Editing a nanobody against a hemerythrin-like protein

The target is a hemerythrin-like domain-containing protein from unclassified Betaproteobacteria.

Target sequence: MPKTKPTTPSAIELLKQDHDYLKQAYRRFEKMDRQDRPALRALVGDVCRVLETHVKLEEELFYPAVRKVLGDEDLMHEAEIAHDFAKILVGRLKRMKVTDSAYVATFTVLCEYVMQHIKDEESEIFDKAKRRKLDLQALGRKLIARKIDLEEAK

Starting nanobody (numbered sequentially, not by an antibody scheme): QVQLVESGGGLVQAGGSLRLSCAASRRIDDFWVMAWFRQAPGKEREFVAKIYTDVGRTTYGDSVKGRFTISRDKGKNTVYLQMDSLKPEDTAVYYCAAGSDYIGFNRAESFDYWGQGTQVTVSS

Structure prediction before any mutation:
């Protein structure tokens, strides 16, 4: 069945698409032949690219807007600190060769950390943001524009 | 049911221009992205251009950037590909695609709906 929803995603709908991709990528990783180095390198590269873009969109546009309406500095700081851990592991993976003995372990820890962060973010930030006076459609348009700019810079 | 029908293909001399059209059987705003891909004999489908149908932003494959322009007319449920400064290597079957490729990998498997294609042949 084709989608019946309008093509203009809200900020939360757009960010959840990234979350759904990351969840599915981790499931693919769990099932793949990890000795298939080209496939592993491609999957890790795709995940790191999605994470880097996703984090930039959230920190530059989404979190500042949500911070204004939630007024919960501890929650926003926790989210930003969680991003710092993910950035560290992404940075490590980008410096490693797929043949490094810790490559699979490093990616596994990144994925597990990202899955927990997604769960917390959807339950604590996204749900609360939906209940506030925040124009998620207008914010979604800003996120789209920035995402396209980042795609072109790569 | 979604139908995408391409038209405007043909034979053109190098340096010439063509405009392709893709008529959709429903509102193009029902899709996140509409795109053009092309496939030369013996090669995989190659991303050419896409348009985020609601916001109107566009991106292009490296080999066509600066020469091709994707656009849309929401009122006609149609997406266009204006192809200028055509080269023999642009010879291919051009396909219209539609889907919800929010991640932006620009890969054929990310698109749900496809047209049947229109042949473009660029002679020397």
């Amino acid at each position: 069945m084709p989608k019946t929803k309008p093509t203009t995603p809200s900020a939360i709908e757009l960010l959840k698409q990234d979350h759904d991709y990351l969840k599915q990528a981790y499931r693919r990783f769990e099932k793949m032949d990890r000795q298939d180095r080209p496939a592993l390198r491609a999957l890790v590269g795709d995940v790191c690219r999605v994470l880097e873009t996703h984090v930039k969109l959230e920190e530059e546009l989404f979190y500042p807007a949500v911070r204004k309406v939630l007024g919960d500095e501890d929650l926003m700081h926790e989210a930003e600190i969680a991003h710092d851990f993910a950035k560290i592991l992404v940075g490590r993976l980008k410096r490693m060769k797929v043949t490094d003995s810790a490559y699979v372990a490093t990616f596994t820890v990144l994925c597990e950390y990202v899955m927990q962060h997604i769960k917390d973010e959807e339950s604590e930030i996204f749900d609360k943001a939906k209940r506030r006076k925040l124009d998620l459609q207008a914010l979604g348009r800003k996120l789209i524009a920035r995402k396209i700019d980042l795609e072109e810079a790569k | 049911q979604v139908q995408l029908v391409e038209s405007g293909g043909g034979l053109v001399q190098a340096g010439g221009s063509l405009r392709l059209s893709c008529a959709a059987s429903r509102r193009i705003d029902d899709f996140w992205v509409m795109a053009w891909f092309r496939q030369a004999p013996g090669k995989e489908r190659e991303f050419v251009a896409k348009i985020y149908t609601d916001v109107g932003r566009t991106t292009y494959g490296d080999s066509v950037k600066g020469r091709f322009t994707i656009s849309r007319d929401k009122g006609k449920n149609t997406v266009y590909l204006q192809m200028d400064s055509l080269k023999p290597e642009d010879t291919a079957v051009y396909y219209c695609a539609a889907g919800s490729d929010y991640i932006g990998f620009n890969r054929a498997e990310s698109f749900d709906y496809w047209g049947q294609g229109t042949q473009v042949t660029v002679s020397s």

All structures and changes in binding here are predicted, not measured.

Trial 1 is p.Phe31Ile + p.Tyr102Glu, computed to bind far more weakly than the starting design, which remains the baseline. Binder Phe31, in CDR1, has no stable contact, whereas Tyr102, in CDR3, rests against target Pro9 and Gln17 and makes a backbone hydrogen bond to Lys147. The variant cannot be placed reliably. Trading that ring for a negative charge is the likelier cause, though the edits are not separated.

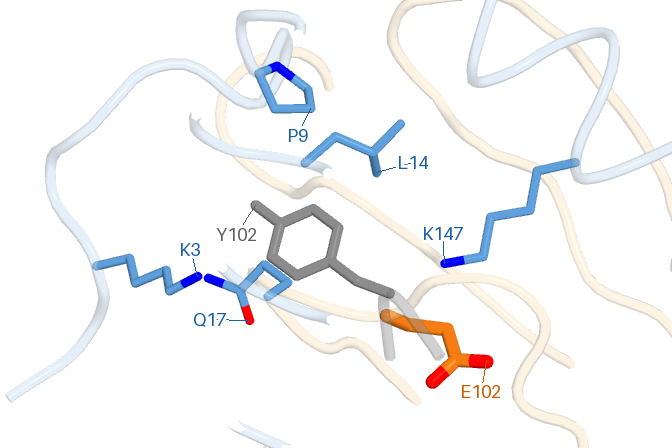
p.Tyr102Glu laid onto the earlier pose near target Pro9, Gln17 and Lys147, with the old side chain gray, the new one orange and target residues blue. Only one of the repeated predictions is pictured each time, with dashes for its possible hydrogen bonds; the discussion ignores those that don't recur across predictions.

In trial 2, the p.Asp54Ser + p.Tyr102Leu variant is predicted to be about unchanged in binding, and is not kept. In CDR2, Ser54 loses the aspartate's faint contact with target Thr8 and Arg141. Leu102 settles against target Leu14, Ile144 and Lys147, suggesting that this spot accepts a nonaromatic hydrophobe. The binder shifts, and its Lys50 and Tyr52 switch from target Glu151 to Glu152.

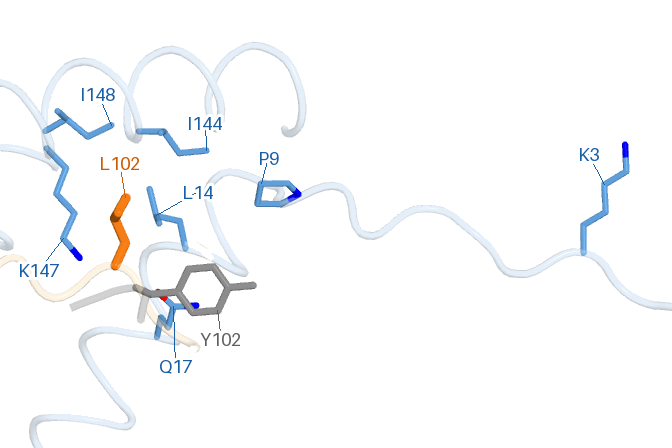
p.Tyr102Leu with target Leu14, Gln17, Ile144 and Lys147.

With p.Tyr102Trp + p.Tyr113Arg in trial 3, predicted binding appears enhanced, and both edits enter the baseline. Trp102 reaches between target helices to Leu14, Gln17, Asp18, Leu57, Leu143, Ile144 and Lys147, and hydrogen-bonds to Asp18 and the Leu14 backbone. An indole suits such a pocket, offering a broad nonpolar face and an NH donor. Binder position 113, in CDR3, has no lasting contact either way, but this pair cannot apportion the credit.

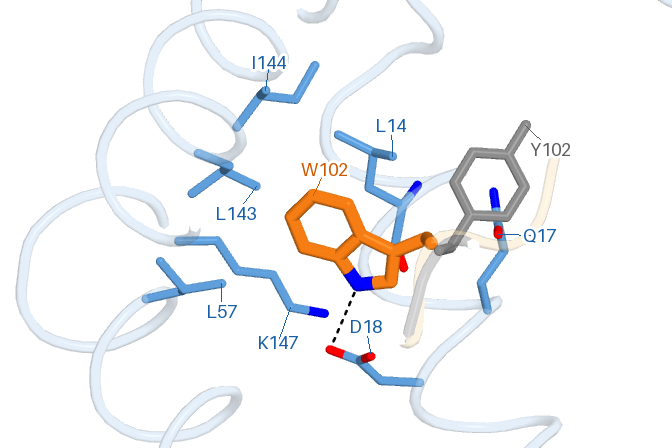
p.Tyr102Trp with target Leu14, Gln17, Asp18, Leu57, Leu143, Ile144 and Lys147.

With p.Trp102Phe in trial 4, binding is expected to decrease relative to the baseline, so tryptophan stays. Phenylalanine still touches target Leu14, Gln17 and Ile144 and picks up Pro9, but it misses Leu57 and Leu143, and the hydrogen bonds to Asp18 and Leu14 disappear. Aromatic character alone seems insufficient without the indole's reach and donor.

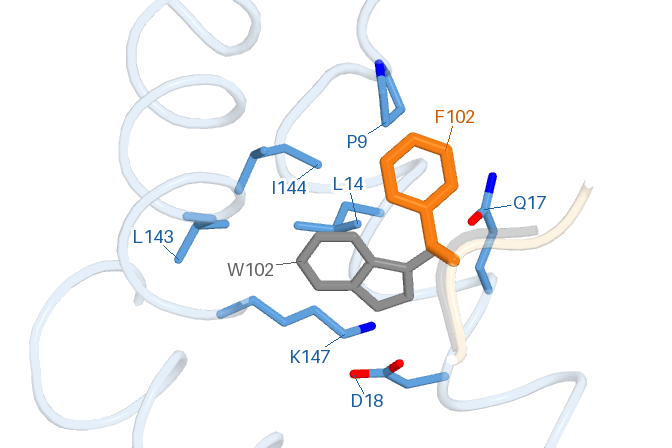
p.Trp102Phe with target Pro9, Leu14, Gln17, Asp18 and Ile144.

Taken together, p.Trp102Lys + p.Phe105Arg in trial 5 appear to disfavor predicted binding heavily, and are dropped. Besides the pocket tryptophan, this removes the binder's CDR3 ring lying against target Tyr21, Asp46, Arg49 and Val50. No credible binding arrangement emerges. Flexible, charged chains probably replace this nonpolar packing poorly, even with target aspartates nearby, but either edit could be responsible.

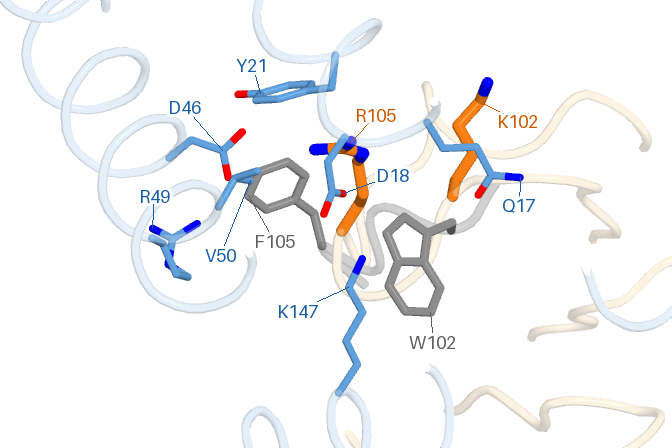
p.Trp102Lys + p.Phe105Arg with target Asp18, Tyr21, Asp46, Arg49 and Lys147.

In trial 6, p.Tyr52His + p.Thr59Val leave the modelled hold on the target far looser, and the baseline stands. In CDR2, Tyr52 covers target Ile148 and hydrogen-bonds to Glu151, which Thr59 only grazes. The variant's position is too uncertain to read contacts from. Histidine is shorter and valine has no hydroxyl, so the pair may serve this acidic patch poorly.

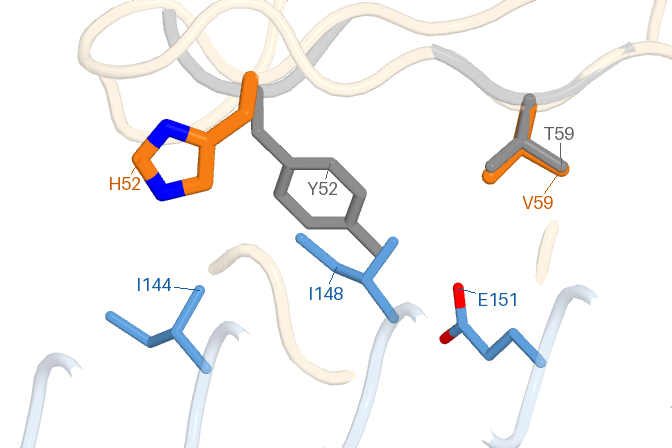
p.Tyr52His + p.Thr59Val laid onto the earlier pose beside target Ile144, Ile148 and Glu151.

Trial 7 is p.Asp54Leu, computed to bind more tightly, and it becomes the baseline. Binder Asp54 gives up a hydrogen bond to target Thr8, and the leucine just brushes Thr7 and Ile144. Elsewhere, binder Trp32 gains target Lys147 and Ile148, Lys50 moves its salt bridge from Glu151 to Glu152, and Phe105 leaves Tyr21. The leucine's light contacts explain little, so the benefit may lie in how the neighbors settle.

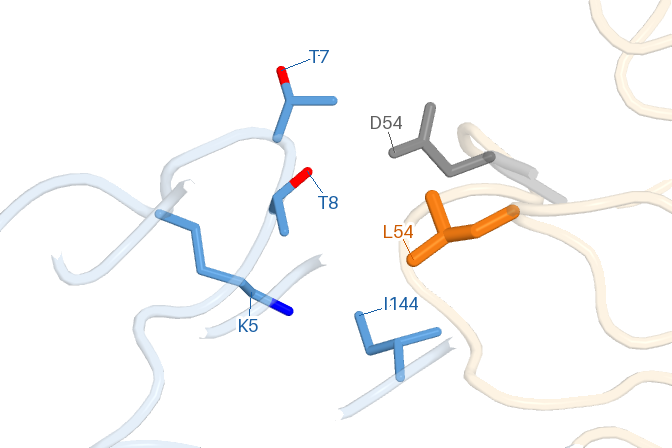
p.Asp54Leu with target Lys5, Thr7, Thr8 and Ile144.

In trial 8, the p.Phe105Glu variant is predicted to be impaired in binding, and is set aside. The phenylalanine lies against target Asp46 and Arg49, while the glutamate keeps Arg49 and forms salt bridges with it and Lys154. Binder Tyr52, Asp101 and Trp102 also lose some packing. Surface salt bridges compete with water, and these apparently do not repay the loss of the ring.

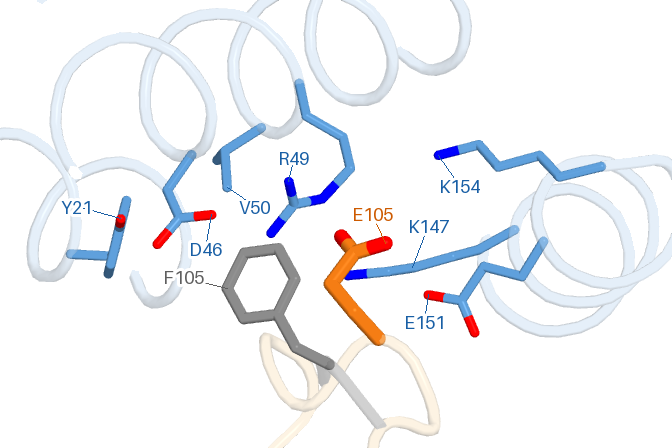
p.Phe105Glu with target Asp46, Arg49 and Lys154.

With p.Asp29Ser + p.Ile103Val in trial 9, binding appears enhanced in the prediction, and both are carried forward. Ser29, in CDR1, meets target Pro6, where the aspartate had no regular partner. Val103, in CDR3, keeps target Tyr21 and Val50 but releases Gln17 and Asp18. Binder Trp32 also moves from Lys147 and Ile148 to Pro9 and Leu14. Smaller side chains may seat the loops more easily, though neither edit is tested alone.

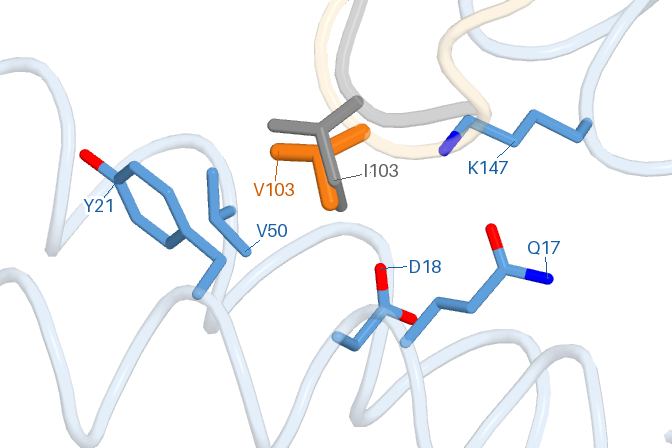
p.Ile103Val with target Gln17, Asp18, Tyr21 and Val50.

With p.Arg113Tyr in trial 10, binding is expected to fall below the baseline, so arginine stays. This reversal isolates one edit from trial 3 and indicates that binder Arg113 contributes in its own right. Neither side chain holds on to the target, so the contacts do not explain why. An effect on loop shape or overall charge is possible.

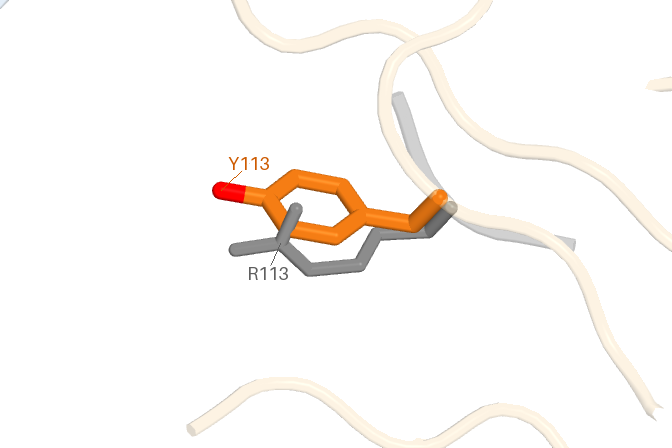
p.Arg113Tyr, with no target residue close enough to draw.

As a pair, p.Gly99Gln + p.Trp102Tyr in trial 11 appear roughly neutral for predicted binding, and are not adopted. Binder position 99, in CDR3, stays off the target. Tyr102 touches target Pro9, Leu14 and Gln17 but loses Ile144 and the hydrogen bonds to Leu14 and Asp18. The binder shifts, bringing its Trp32 to Lys147, Ile148 and Glu151. A level result could mean two harmless edits or two that cancel.

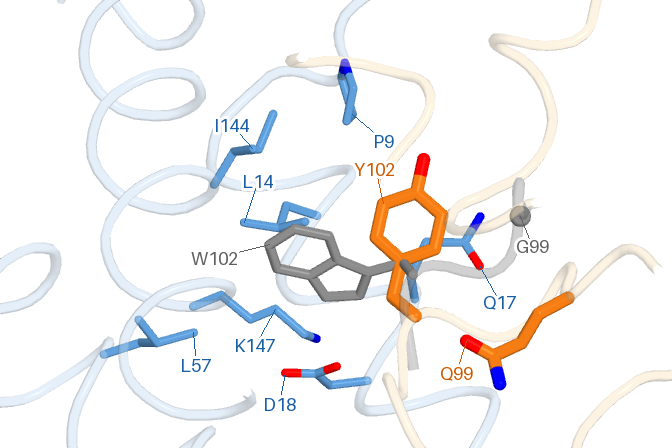
p.Gly99Gln + p.Trp102Tyr with target Pro9, Leu14, Gln17, Asp18 and Lys147.

In trial 12, p.Asn106His leaves the predicted grip much looser, and is discarded. Binder Asn106, in CDR3, only skims target Glu151 and Glu152. Histidine presses against Arg49 and Glu151 and hydrogen-bonds to the latter, while binder Phe105 loses its own Glu151 contact. The contacts hardly explain so large a drop, although the bulkier ring might disturb the loop.

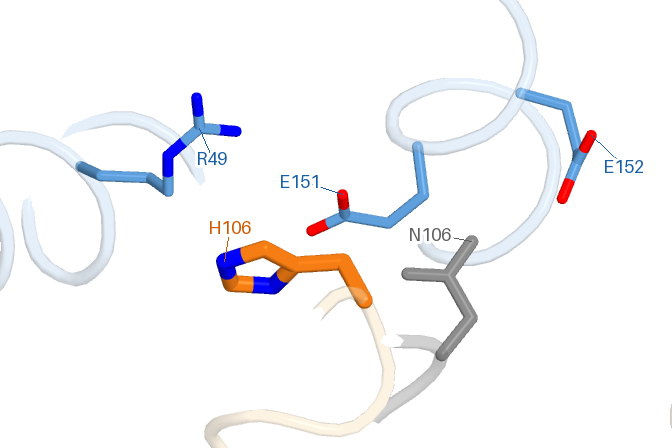
p.Asn106His with target Arg49, Glu151 and Glu152.

Trial 13 is p.Arg57Asn, computed to bind far more weakly, so the baseline holds. Binder Arg57, in CDR2, lies along target Ile148 and Glu152 and forms a salt bridge with Asp149. The short, neutral asparagine keeps only Ile148. The binder shifts, and its Lys50 and Tyr52 turn from Glu152 to Glu151. This acidic helix seems to call for arginine's length, its charge or both.

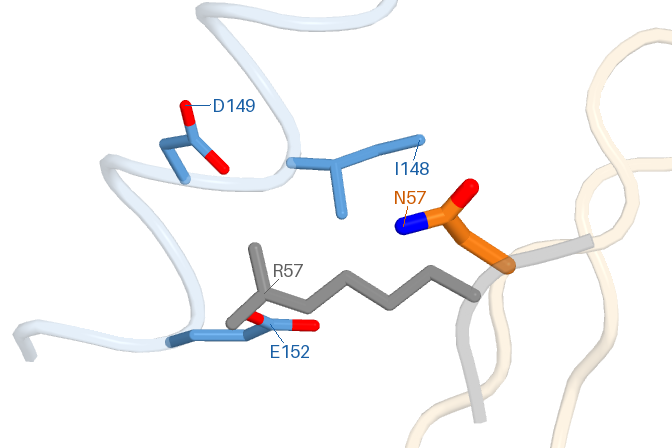
p.Arg57Asn with target Ile148, Asp149 and Glu152.

In trial 14, the p.Phe105Tyr variant is predicted to be severely impaired in binding, and is left behind. In this baseline, binder Phe105 sits against target Lys147, Ile148 and Glu151. Tyrosine finds no persistent contact, and the binder moves. Only a hydroxyl has been added, so, together with the glutamate result, this suggests that the position prefers a wholly nonpolar side chain.

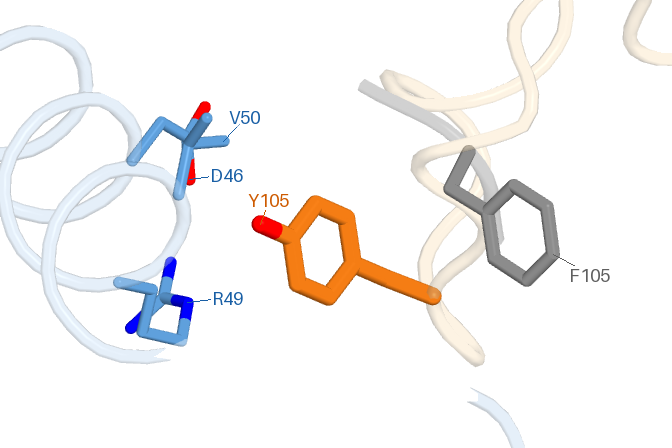
p.Phe105Tyr near target Asp46, Arg49 and Val50, with the old binder laid onto the new pose.

With p.Gly99Gln in trial 15, modelled binding appears enhanced, making this the baseline. Neither residue engages the target, but the binder shifts: its Trp32 exchanges Pro9 and Leu14 for Lys147 and Ile148, and its Tyr52 gains a hydrogen bond to Glu151. Replacing a flexible glycine may steady CDR3. The result also suggests that, in trial 11, tyrosine at 102 cancelled a gain from glutamine.

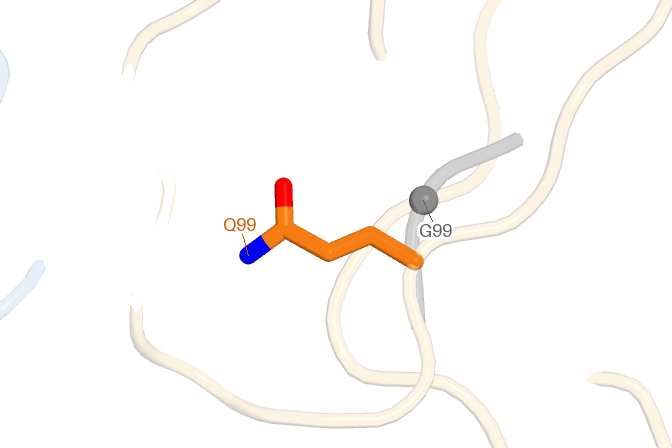
p.Gly99Gln, with no target residue near enough to be shown.

With p.Tyr52Ala in trial 16, binding is expected to drop far below the baseline, and tyrosine is retained. Binder Tyr52 contacts target Ile148 and Glu152 and hydrogen-bonds to Glu151 and Glu152. Alanine keeps only Ile148, and as the binder repositions, its Trp32 and Val55 lose that residue. The tyrosine probably anchors CDR2 by combining a nonpolar ring with a well-placed hydroxyl.

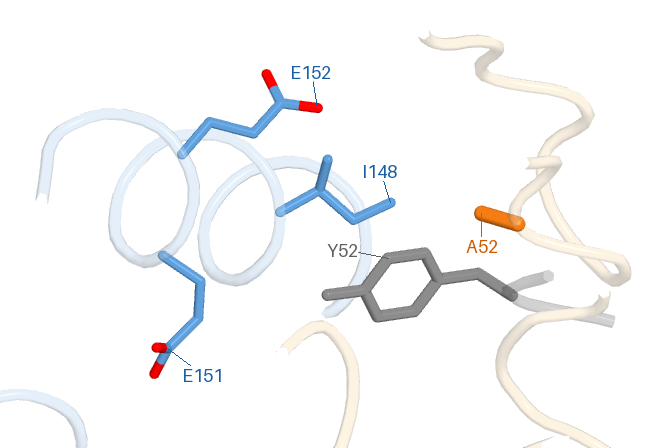
p.Tyr52Ala with target Ile148, Glu151 and Glu152.

Taken on its own, p.Arg57Tyr in trial 17 appears to disfavor predicted binding strongly, and is not kept. Tyrosine preserves the packing against target Ile148 and Glu152 but loses the Asp149 salt bridge, and binder Trp102 loses its hydrogen bond to Leu14. Since a small and a large neutral replacement both fare badly, the positive charge is probably what matters.

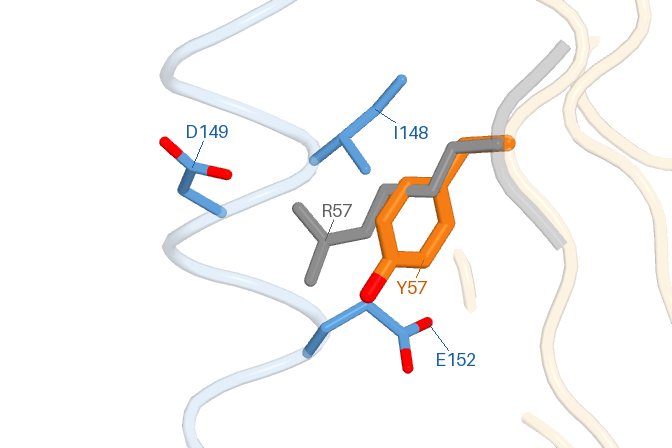
p.Arg57Tyr with target Ile148, Asp149 and Glu152.

In trial 18, p.Tyr52Lys + p.Trp102Tyr leave the computed hold far looser, and neither is adopted. They remove both the binder's ring at target Ile148, Glu151 and Glu152 and its indole in the Leu14 pocket, and the variant has no dependable placement. Lysine might seem a match for the glutamates, but it lacks tyrosine's flat face. The blame cannot be divided here.

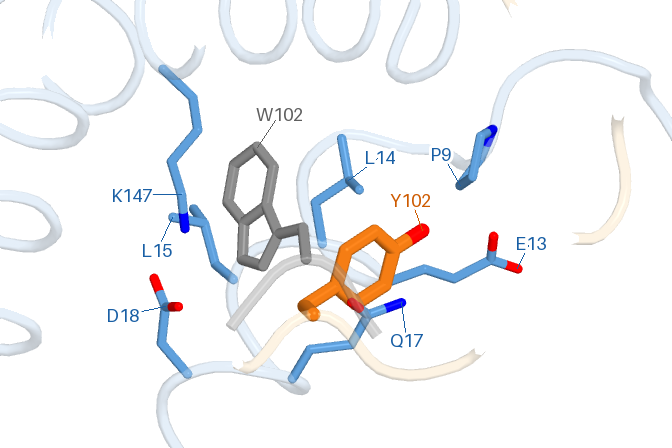
p.Trp102Tyr laid onto the earlier pose beside target Leu14, Gln17, Asp18 and Lys147.

The best design is the one from trial 15, carrying p.Asp29Ser + p.Asp54Leu + p.Gly99Gln + p.Tyr102Trp + p.Ile103Val + p.Tyr113Arg. It is predicted to bind far better than the start, with a confidently modelled interface.

Final sequence: QVQLVESGGGLVQAGGSLRLSCAASRRISDFWVMAWFRQAPGKEREFVAKIYTLVGRTTYGDSVKGRFTISRDKGKNTVYLQMDSLKPEDTAVYYCAAQSDWVGFNRAESFDRWGQGTQVTVSS

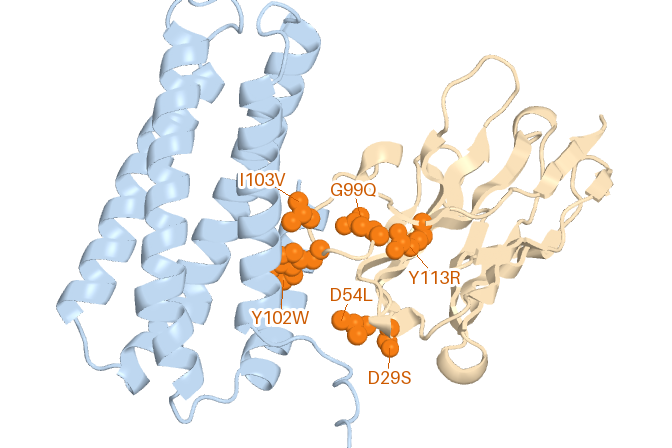
The final complex, with the target pale blue, the binder pale orange and side chains that differ from the start as orange spheres.

For this target, the predictions favor tryptophan at binder position 102, filling the pocket lined by target Leu14, Leu57, Leu143 and Ile144 and hydrogen-bonding to Asp18. Along the target helix bearing Ile148, Asp149, Glu151 and Glu152, they favor tyrosine at binder 52 and arginine at 57, pairing nonpolar cover with hydrogen bonds and positive charge. Binder Trp32, Lys50 and Thr59 support that patch, and Arg107 pairs with target Asp46, though none is tested alone.

The predictions also favor phenylalanine at binder 105, which ends up against target Tyr21, Asp46 and Val50, although its partners vary between models. Leu54, Gln99 and Arg113 help with little or no direct contact, and Ser29 and Val103 help as a pair. They argue against smaller rings at 102, polar or charged replacements at 105, histidine at 106, removing the ring at 52 and neutralizing 57. Charged residues at 102 also look unpromising, though they appear only alongside other edits.